Designing a minibinder against ribosomal protein S18-alanine N-acetyltransferase

The chemical problem at this site was to satisfy two kinds of surface with one small chain. Aromatic and aliphatic side chains offered nonpolar packing, while beside them lay charged residues and backbone groups that could take hydrogen bonds. The target was ribosomal protein S18-alanine N-acetyltransferase from Bacillales, and the binder had 65 residues.

Target sequence: MQHRETESVEPSGEPFITFRAMRLEDIPDVMVIEHEAFSLPWTEQAFRSELTMNHFARYLMMEVDGVPAGYAGMWTVVDEAHITNIAVRTAYRGRKLGEQLLSALLNVAAAQGLERATLEVRVSNEVARNLYAKMGFREIGIRKGYYSDNNEDAVIMWIDFQDHPQTAGNTEGSV

Starting binder: MPEMSLKEVAEQLKMVMGLDEEEYEEMVEEVYEEAEKMGPNPNLAGQLFLKLIKENPKRVRRRVQ

In silico complex, binder last:
């Protein structure tokens, strides 16, 4: 009736979301996420190069109850974070996990002493633009023809961490 | 932190822009020319990287597509 074998040592609570640095051994899980999220996924070698050769790169894994659910990355250069990507597995969408993942990434940038972060987003992607504005990003410019697939313009958005101390004040404790 | 050499800056640009060898050689020259114009400063490598990715936004291999 009762299981005598238990693998769990210390369950710390209910289902939970954690963030940690991406490692080389995460790349197989990252490739699953990448293929789900994008029609033109990066190669395994591209992620390997980011983790081993790109001096500025910082990547996070998001896990839900220990299961890989998403990743995000940035380049941290001087006092600026340049966000490169945010991806959440299809099964985990609709739970505001993209917002939490981006917030975790901004917290890493602020903890490193960076002063601001930036991203590009398609002018047509009103959902993402509204989310980023809600989080404190401001639209400051346009890059014409930025997206090569359909020649779409990008909106350039910036967040200043002095204006949004909540993103600067929190660091996840599990990593 | 780290102080990167000018050649290392060019290597990072090669990687993030997907440059072939001829383009890389041109980028090495441009990095050195821009470094001369900027002069010595404590964040030279990072500033060069930022300047050149900002001037070449369509070449940067970001995964937002």
């Amino acid at each position: 009736m009762q299981h005598r074998e238990t693998e769990s040592v210390e369950p710390s609570g209910e289902p939970f979301i954690t963030f940690r640095a991406m490692r080389l051994e995460d790349i197989p899980d990252v490739m699953v996420i990448e293929h789900e999220a994008f029609s033109l996924p990066w190669t395994e070698q591209a992620f390997r190069s980011e983790l081993t050769m790109n001096h500025f790169a910082r990547y996070l894994m998001m896990e839900v109850d220990g299961v890989p659910a998403g990743y995000a990355g940035m380049w941290t250069v001087v006092d600026e974070a340049h966000i490169t990507n945010i991806a959440v597995r299809t099964a985990y969408r609709g739970r505001k996990l993209g917002e939490q993942l981006l917030s975790a990434l901004l917290n890493v940038a602020a903890a490193q002493g960076l002063e601001r972060a930036t991203l590009e987003v398609r002018v047509s992607n009103e959902v993402a633009r509204n989310l980023y504005a809600k989080m404190g990003f401001r639209e400051i410019g346009i890059r014409k023809g930025y997206y090569s697939d359909n020649n779409e313009d990008a909106v350039i958005m910036w967040i200043d961490f002095q204006d949004h101390p909540q993103t600067a004040g929190n660091t996840e404790g599990s990593v | 932190m780290p102080e990167m050499s000018l050649k290392e800056v060019a290597e990072q640009l090669k990687m993030v822009m997907g440059l072939d060898e001829e383009e890389y050689e041109e980028m090495v020259e441009e990095v050195y020319e821009e470094a001369e114009k900027m002069g010595p400063n404590p964040n030279l490598a990072g500033q060069l990287f930022l300047k050149l990715i900002k001037e070449n936004p369509k070449r940067v291999r970001r995964r937002v597509q």

Every structure and outcome here was computed, with each effect inferred by comparing predicted interfaces and nothing measured. At the start, the binder's first and third helices lay against target residues including Asn54, Phe56, Trp75 and Val77, and its C-terminal tail reached toward the target's Asn85 and Glu120. Each variant was made from, and compared with, the best design so far, called the parent.

1. The predicted effect of R61Y was weaker binding. Arg61, in the binder's tail, only grazed the target's Trp42, and tyrosine merely brushed Trp42, Ala46 and Trp75. The ring apparently gave up a charge without finding firm packing, although these faint contacts explained little. The starting design remained the parent.

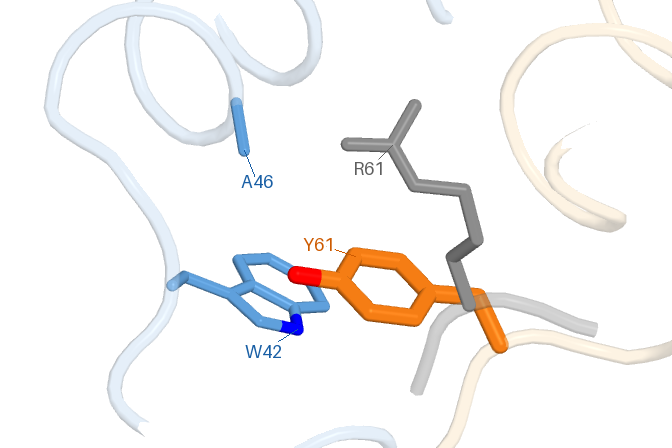
R61Y beside the target's Trp42 and Ala46, with the old side chain gray, the new one orange and target residues blue. In every panel, a dashed line is a polar contact in that particular model; the text follows the consensus of the predictions, so the two can differ.

2. With V64N engineered into the tail, the target was predicted to find the binder a tighter partner. Valine had simply rested on the target's Asn85. Asparagine hydrogen-bonded to the target's Tyr132 and the backbones of Ile86 and Glu120, while its own backbone bonded to Thr84 and Tyr147. A small amide can both donate and accept hydrogen bonds, which probably suited this polar niche. This variant became the parent.

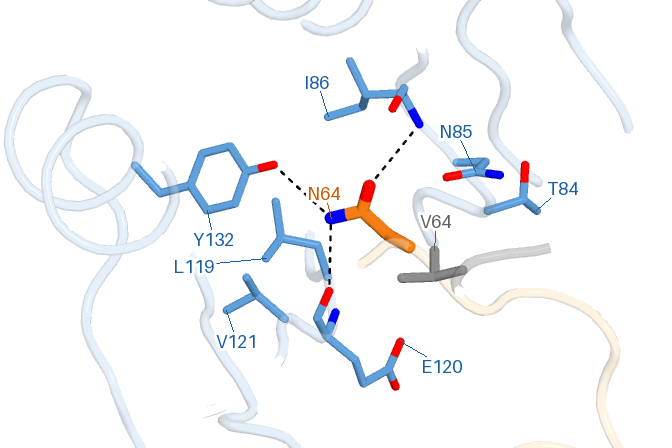
V64N with the target's Thr84, Asn85, Ile86, Glu120 and Tyr132.

3. With Q12I, the binder was predicted to rank above the parent. Gln12, in the first helix, had hydrogen-bonded to the backbones of the target's Met53 and His55. Isoleucine gave up those bonds, stayed against Asn54 and reached Phe56. Nonpolar contact with that ring was plausibly worth more than hydrogen bonds for which water could compete. The mutation was carried forward.

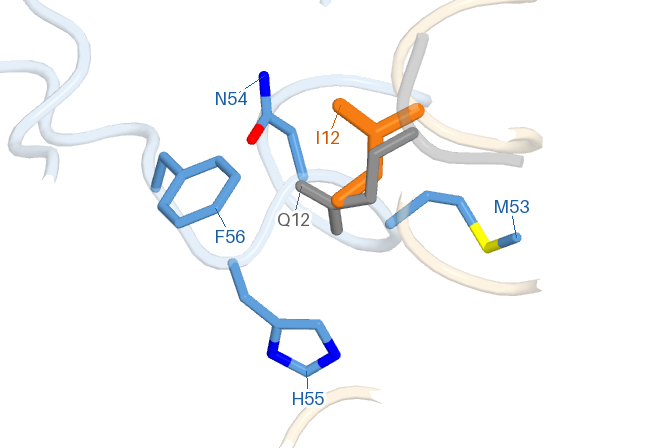
Q12I with the target's Met53, Asn54, His55 and Phe56.

4. N43R was expected to leave binding neither stronger nor weaker. Like asparagine, arginine in this binder loop lay against the target's Val78, and it added a salt bridge to Asp79. An ion pair may barely repay the cost of shedding water and ordering a long side chain. The parent stayed unchanged.

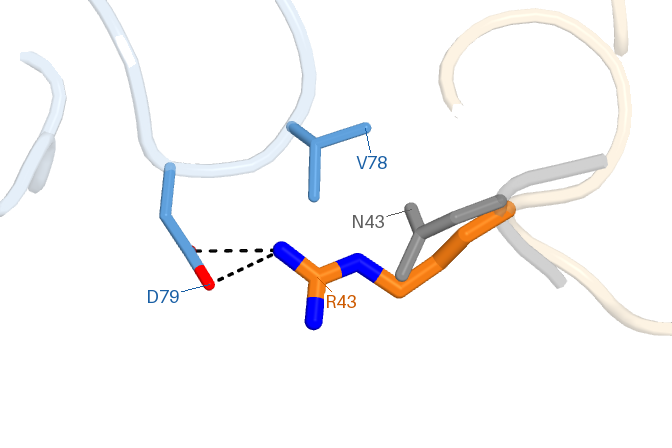
N43R near the target's Val78 and Asp79.

5. I12M/N64V was predicted to make the binder a much looser partner. Methionine kept isoleucine's contacts with the target's Asn54 and Phe56. Valine, however, lost asparagine's hydrogen bonds and only skimmed Tyr147, and the binder's Gln65 let go of the target's Arg122. Given the second variant, the tail was the likelier cause, though the two mutations were not separated here.

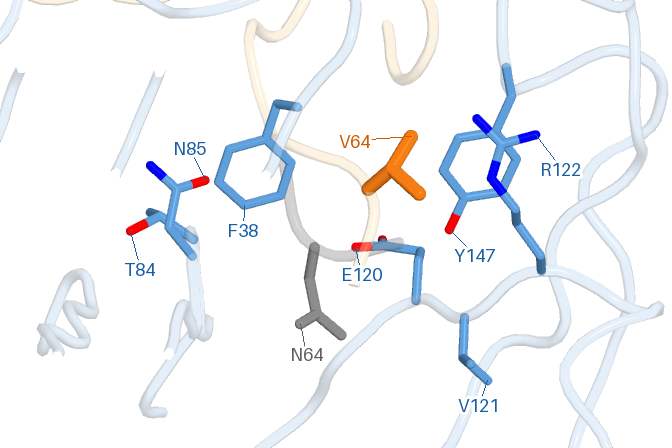
N64V with the target's Thr84, Asn85, Glu120, Arg122 and Tyr147.

6. With R62L, the binder was predicted to bind less well than the parent. Arg62 in the tail had hydrogen-bonded to the target's His82 and paired with Glu120, despite the like charge of Arg143 nearby. Leucine only leaned on Tyr146. The binder's Lys54 picked up Glu120, but some helix packing on the target's Phe56, Val77 and Val78 disappeared, so the cost may have extended beyond the tail.

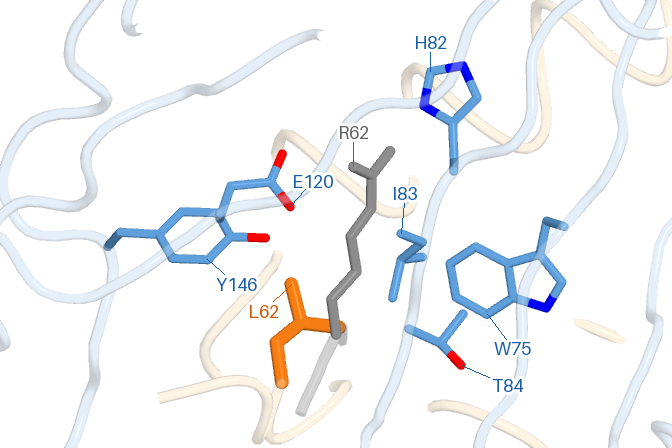
R62L with the target's His82, Glu120 and Tyr146.

7. The expected effect of R63Y was a weaker hold on the target. The binder's Arg63 had formed a salt bridge with the target's Glu34, rested on Trp42 and bonded backbone to backbone with Thr84. Tyrosine settled against Trp75 instead, and the whole binder shifted, losing helix contacts with Phe56, Val77 and Val78. Aromatic packing seemed a poor substitute for arginine's polar contacts.

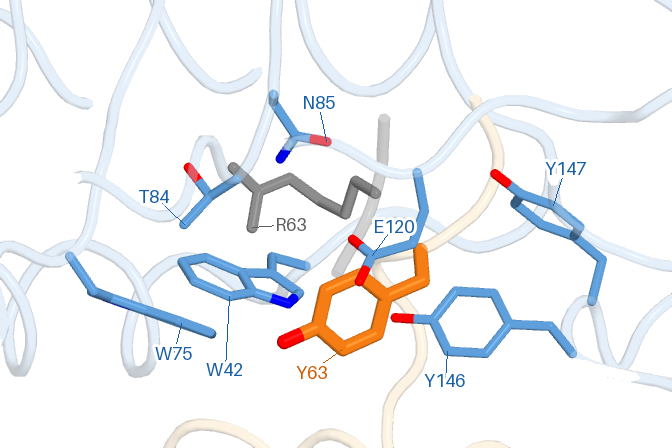
R63Y with the target's Trp42, Trp75 and Thr84.

8. With M27I/Q47E built in, the target was predicted to hold the binder more tightly. Position 27, in the second helix, had no stable target contact before or after, and position 47, in the third, stayed at the fringe of the target's Val78. Yet the tail rearranged: Arg61 gained the target's Ala46 and a salt bridge to Glu50, and Arg62's backbone bonded to Trp42, which Arg63 left. Any benefit was presumably indirect, and neither mutation could be credited alone. Both entered the new parent.

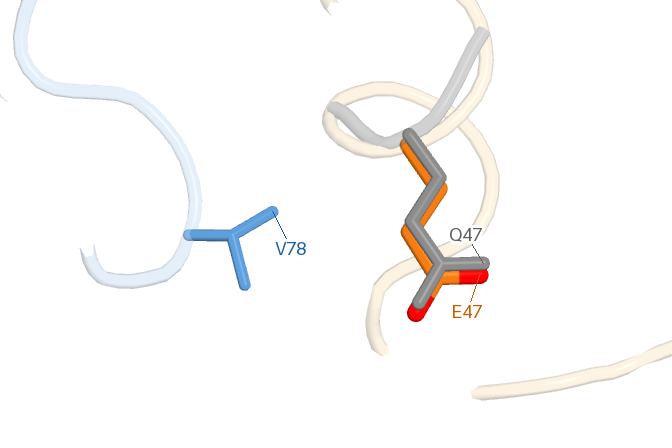
Q47E beside the target's Val78.

9. With L50Y, the binder fell far below the parent in the predictions. Leu50, in the third helix, had nestled against the target's Val77, Val78 and His82. Tyrosine kept Val77 and His82 but lost Val78, and the salt bridge from the binder's Lys54 to the target's Glu80 broke. The long, flat ring probably fitted this spot poorly.

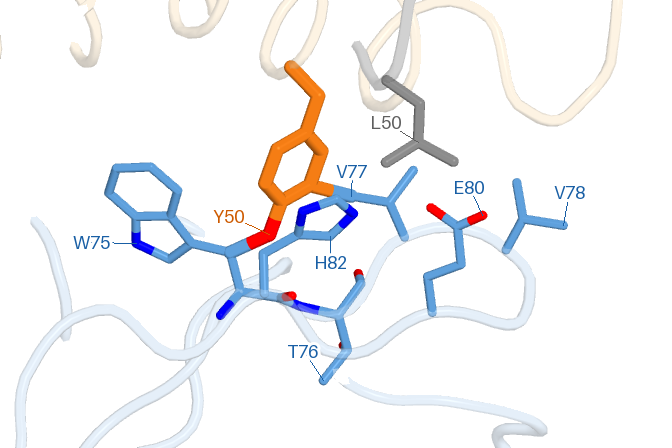
L50Y with the target's Val77, Val78, Glu80 and His82.

10. V16T was expected to weaken binding sharply. Both residues, in the first helix, lay against the target's Trp75, but threonine replaced a methyl with a hydroxyl, which may have been costly beside the indole. In the tail, Arg61 also lost its bridge to the target's Glu50, and Gln65 its backbone bond to Arg122.

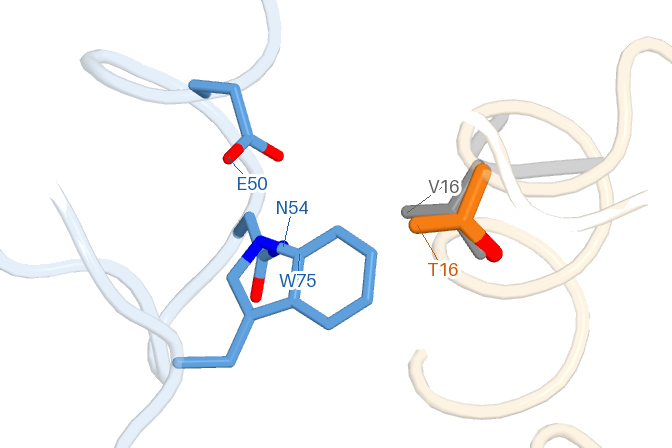
V16T with the target's Glu50, Asn54 and Trp75.

11. I53V was predicted to give the target a looser partner. Valine in the third helix still touched the target's Trp75, but with one carbon fewer it probably covered the ring less fully. The tail also moved, with Arg63 gaining a bridge to the target's Glu34 while Arg61 lost its bridge to Glu50.

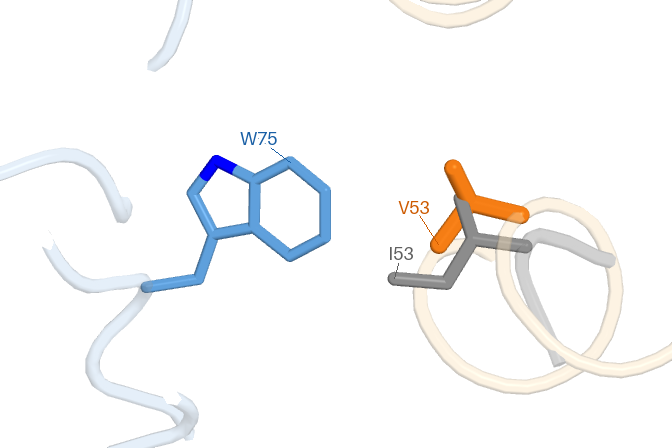
I53V against the target's Trp75, with the old binder laid onto the new pose.

12. With I12L/N64Y, the modelled binder ranked far behind the parent. Leucine preserved the contacts with the target's Asn54 and Phe56. Tyrosine lost all of asparagine's hydrogen bonds and simply lay against Thr84. The ring was plausibly too large for that niche, although a contribution from leucine could not be excluded.

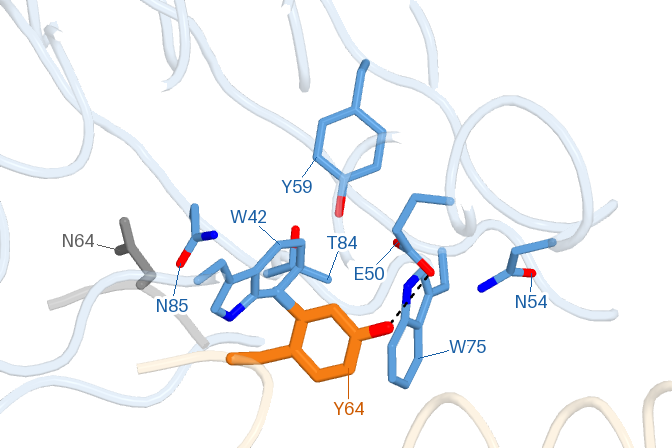
N64Y with the target's Trp42, Trp75, Thr84 and Asn85, with the old binder laid onto the new pose.

13. The predicted effect of R63L was reduced affinity. In this parent, Arg63 lay on the target's Trp75 and Thr84, paired with Glu120 and bonded through its backbone to Tyr146 and Tyr147. Leucine moved to Trp42 and Asn85, and the binder's neighboring Asn64 lost its bonds to Thr84 and Ile86. As with tyrosine, removing the charge appeared to unsettle the tail.

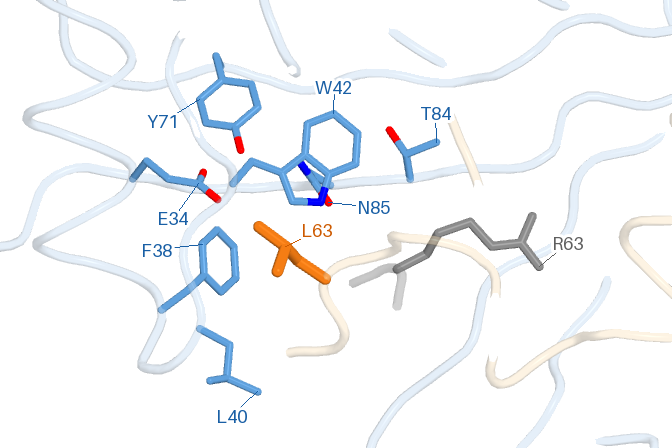
R63L with the target's Trp42, Thr84 and Asn85.

14. With I12Y introduced, the binder was predicted to be a far looser partner. Tyrosine hydrogen-bonded to the target's Glu50 and Asn54 and touched Met53, but abandoned Phe56, while the binder's Met15 lost Asn54. Together with the glutamine result, this suggested that position 12 gained more from compact nonpolar packing than from hydrogen bonds.

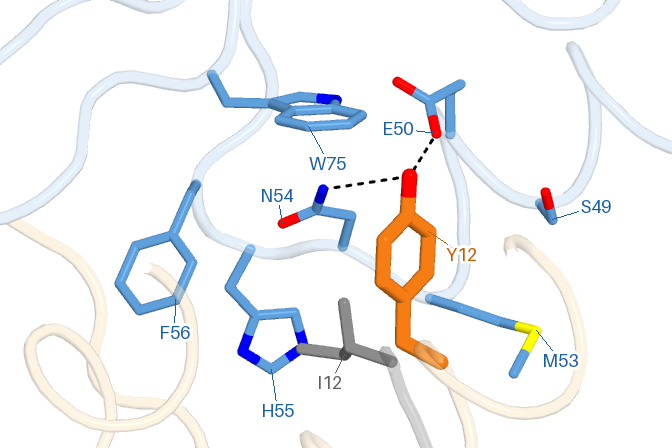
I12Y with the target's Glu50, Met53, Asn54 and Phe56.

15. With L50A/R62F, the binder was predicted to drop far beneath the parent. Alanine scarcely reached the target's Val77 and His82. Arg62 had by now been bonding to the target's Trp42 and Tyr146, whereas phenylalanine lay among Trp42, Glu50, Trp75 and Thr84, and the binder's Arg61 lost its contacts there. Either the thinner helix packing or the displaced tail could have been responsible.

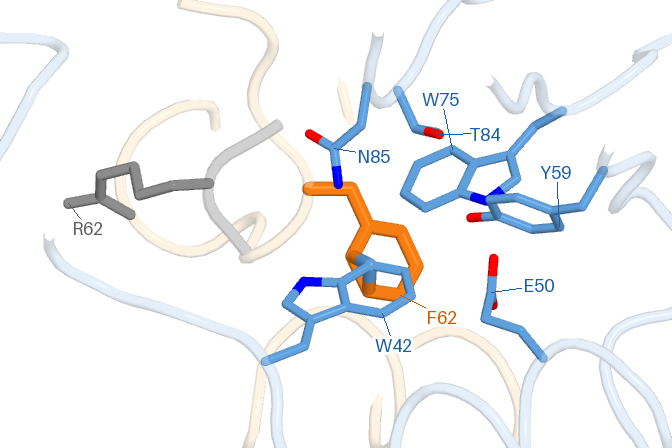
R62F with the target's Trp42, Glu50, Trp75 and Thr84, with the old binder laid onto the new pose.

16. L50F was expected to make binding much weaker. Phenylalanine kept the target's Val77 and His82 and exchanged Val78 for Trp75, while the binder's Phe49 lost Val77 and Ile12 lost Phe56. Since this ring had no hydroxyl, shape seemed a better explanation than polarity for tyrosine's result too.

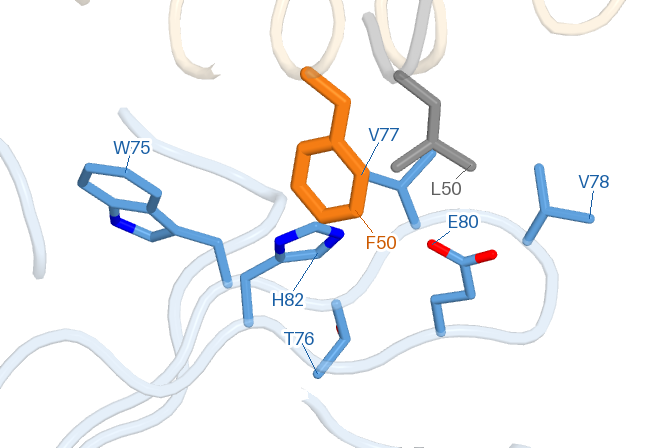
L50F with the target's Trp75, Val77, Val78 and His82.

17. Given E47D/N64T, the target was predicted to grip the binder less firmly. Aspartate, like glutamate, hardly met the target's Val78. Threonine packed among Ile83, Asn85, Ile86 and Leu119 and kept the bonds to Glu120 and Tyr147, but lost those to Thr84, Asn85, Ile86 and Tyr132. A hydroxyl may have only partly replaced the amide, though neither mutation was tested alone.

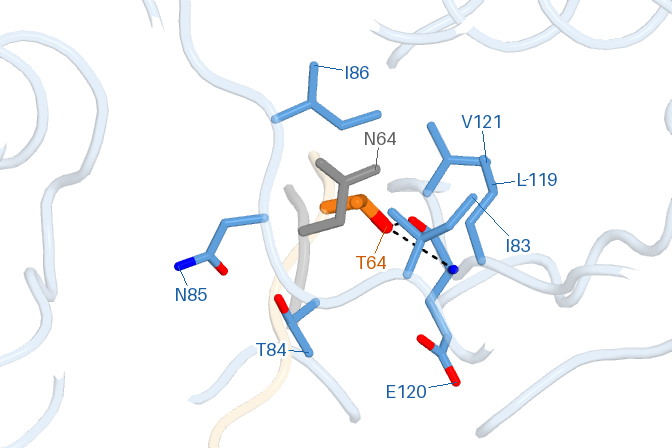
N64T with the target's Ile83, Asn85, Ile86, Leu119 and Glu120.

18. With L50W, the predictions placed the binder far below the parent. Tryptophan hydrogen-bonded to the backbone of the target's Val77 and touched Glu80 and His82, but lost Val78, as the other aromatics had. The added bond apparently could not make up for the loss of leucine's fit.

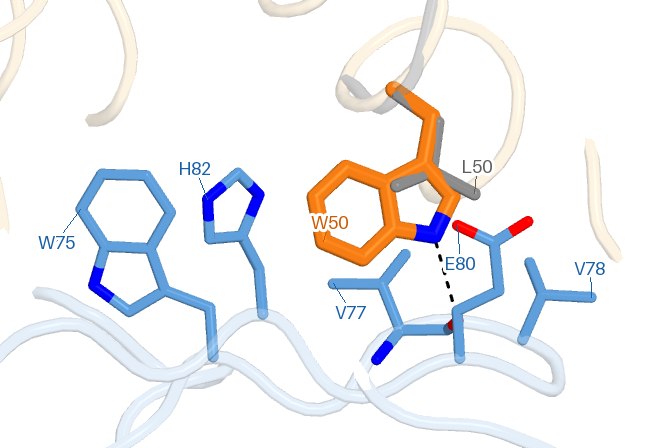
L50W with the target's Val77, Val78, Glu80 and His82.

19. The computed effect of L50T/R62N was weaker binding. Threonine made only glancing contact with the target's Val77, Glu80 and His82. Asparagine retained arginine's bonds to Trp42 and Tyr146, added bonds to Ser148 and touched Leu40 and Tyr147, while the binder's Gln65 lost its backbone bond to Arg122. Lost packing at position 50 was a plausible cause, but the pairing left that open.

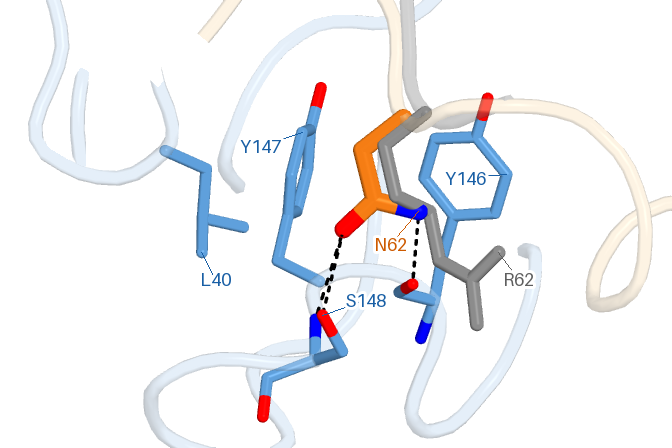
R62N with the target's Leu40, Tyr146, Tyr147 and Ser148.

The best design overall was the eighth variant, carrying Q12I/M27I/Q47E/V64N. It was predicted to bind far better than the starting design, and its interface was modelled with confidence.

Final binder: MPEMSLKEVAEILKMVMGLDEEEYEEIVEEVYEEAEKMGPNPNLAGELFLKLIKENPKRVRRRNQ

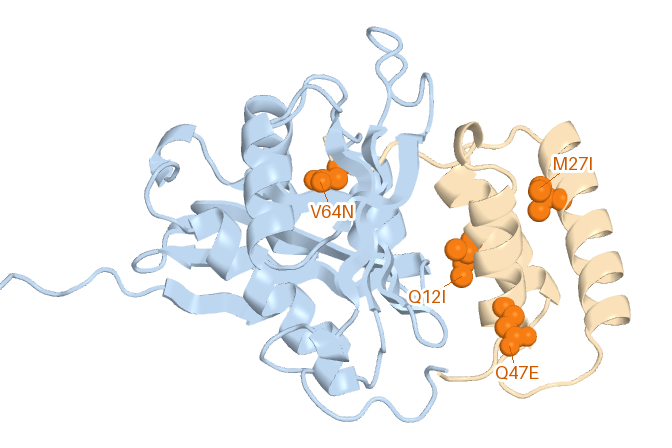
The final complex, with the target pale blue, the binder pale orange and side chains that differ from the start as orange spheres.

For this target, the predictions favored closely fitted nonpolar side chains on the binder's helices: Ile12 against the target's Asn54 and Phe56, Val16 and Ile53 against Trp75, and Leu50 against Val77, Val78 and His82. The binder's Met15 and Phe49 added packing but were never varied. In the tail, they favored a small amide at position 64, bonding to the target's backbone and Tyr132, and arginines at 61 to 63, which in the final model reached the target's Glu50, Tyr146 and Glu120, respectively. Ile27 and Glu47 were supported only as a pair. The predictions argued against aromatic rings at 12 and 50, a hydroxyl at 16, a shorter side chain at 53, and nonpolar or aromatic replacements in the tail. An added hydrogen bond or salt bridge was no assurance of a predicted gain, least of all when it displaced close packing.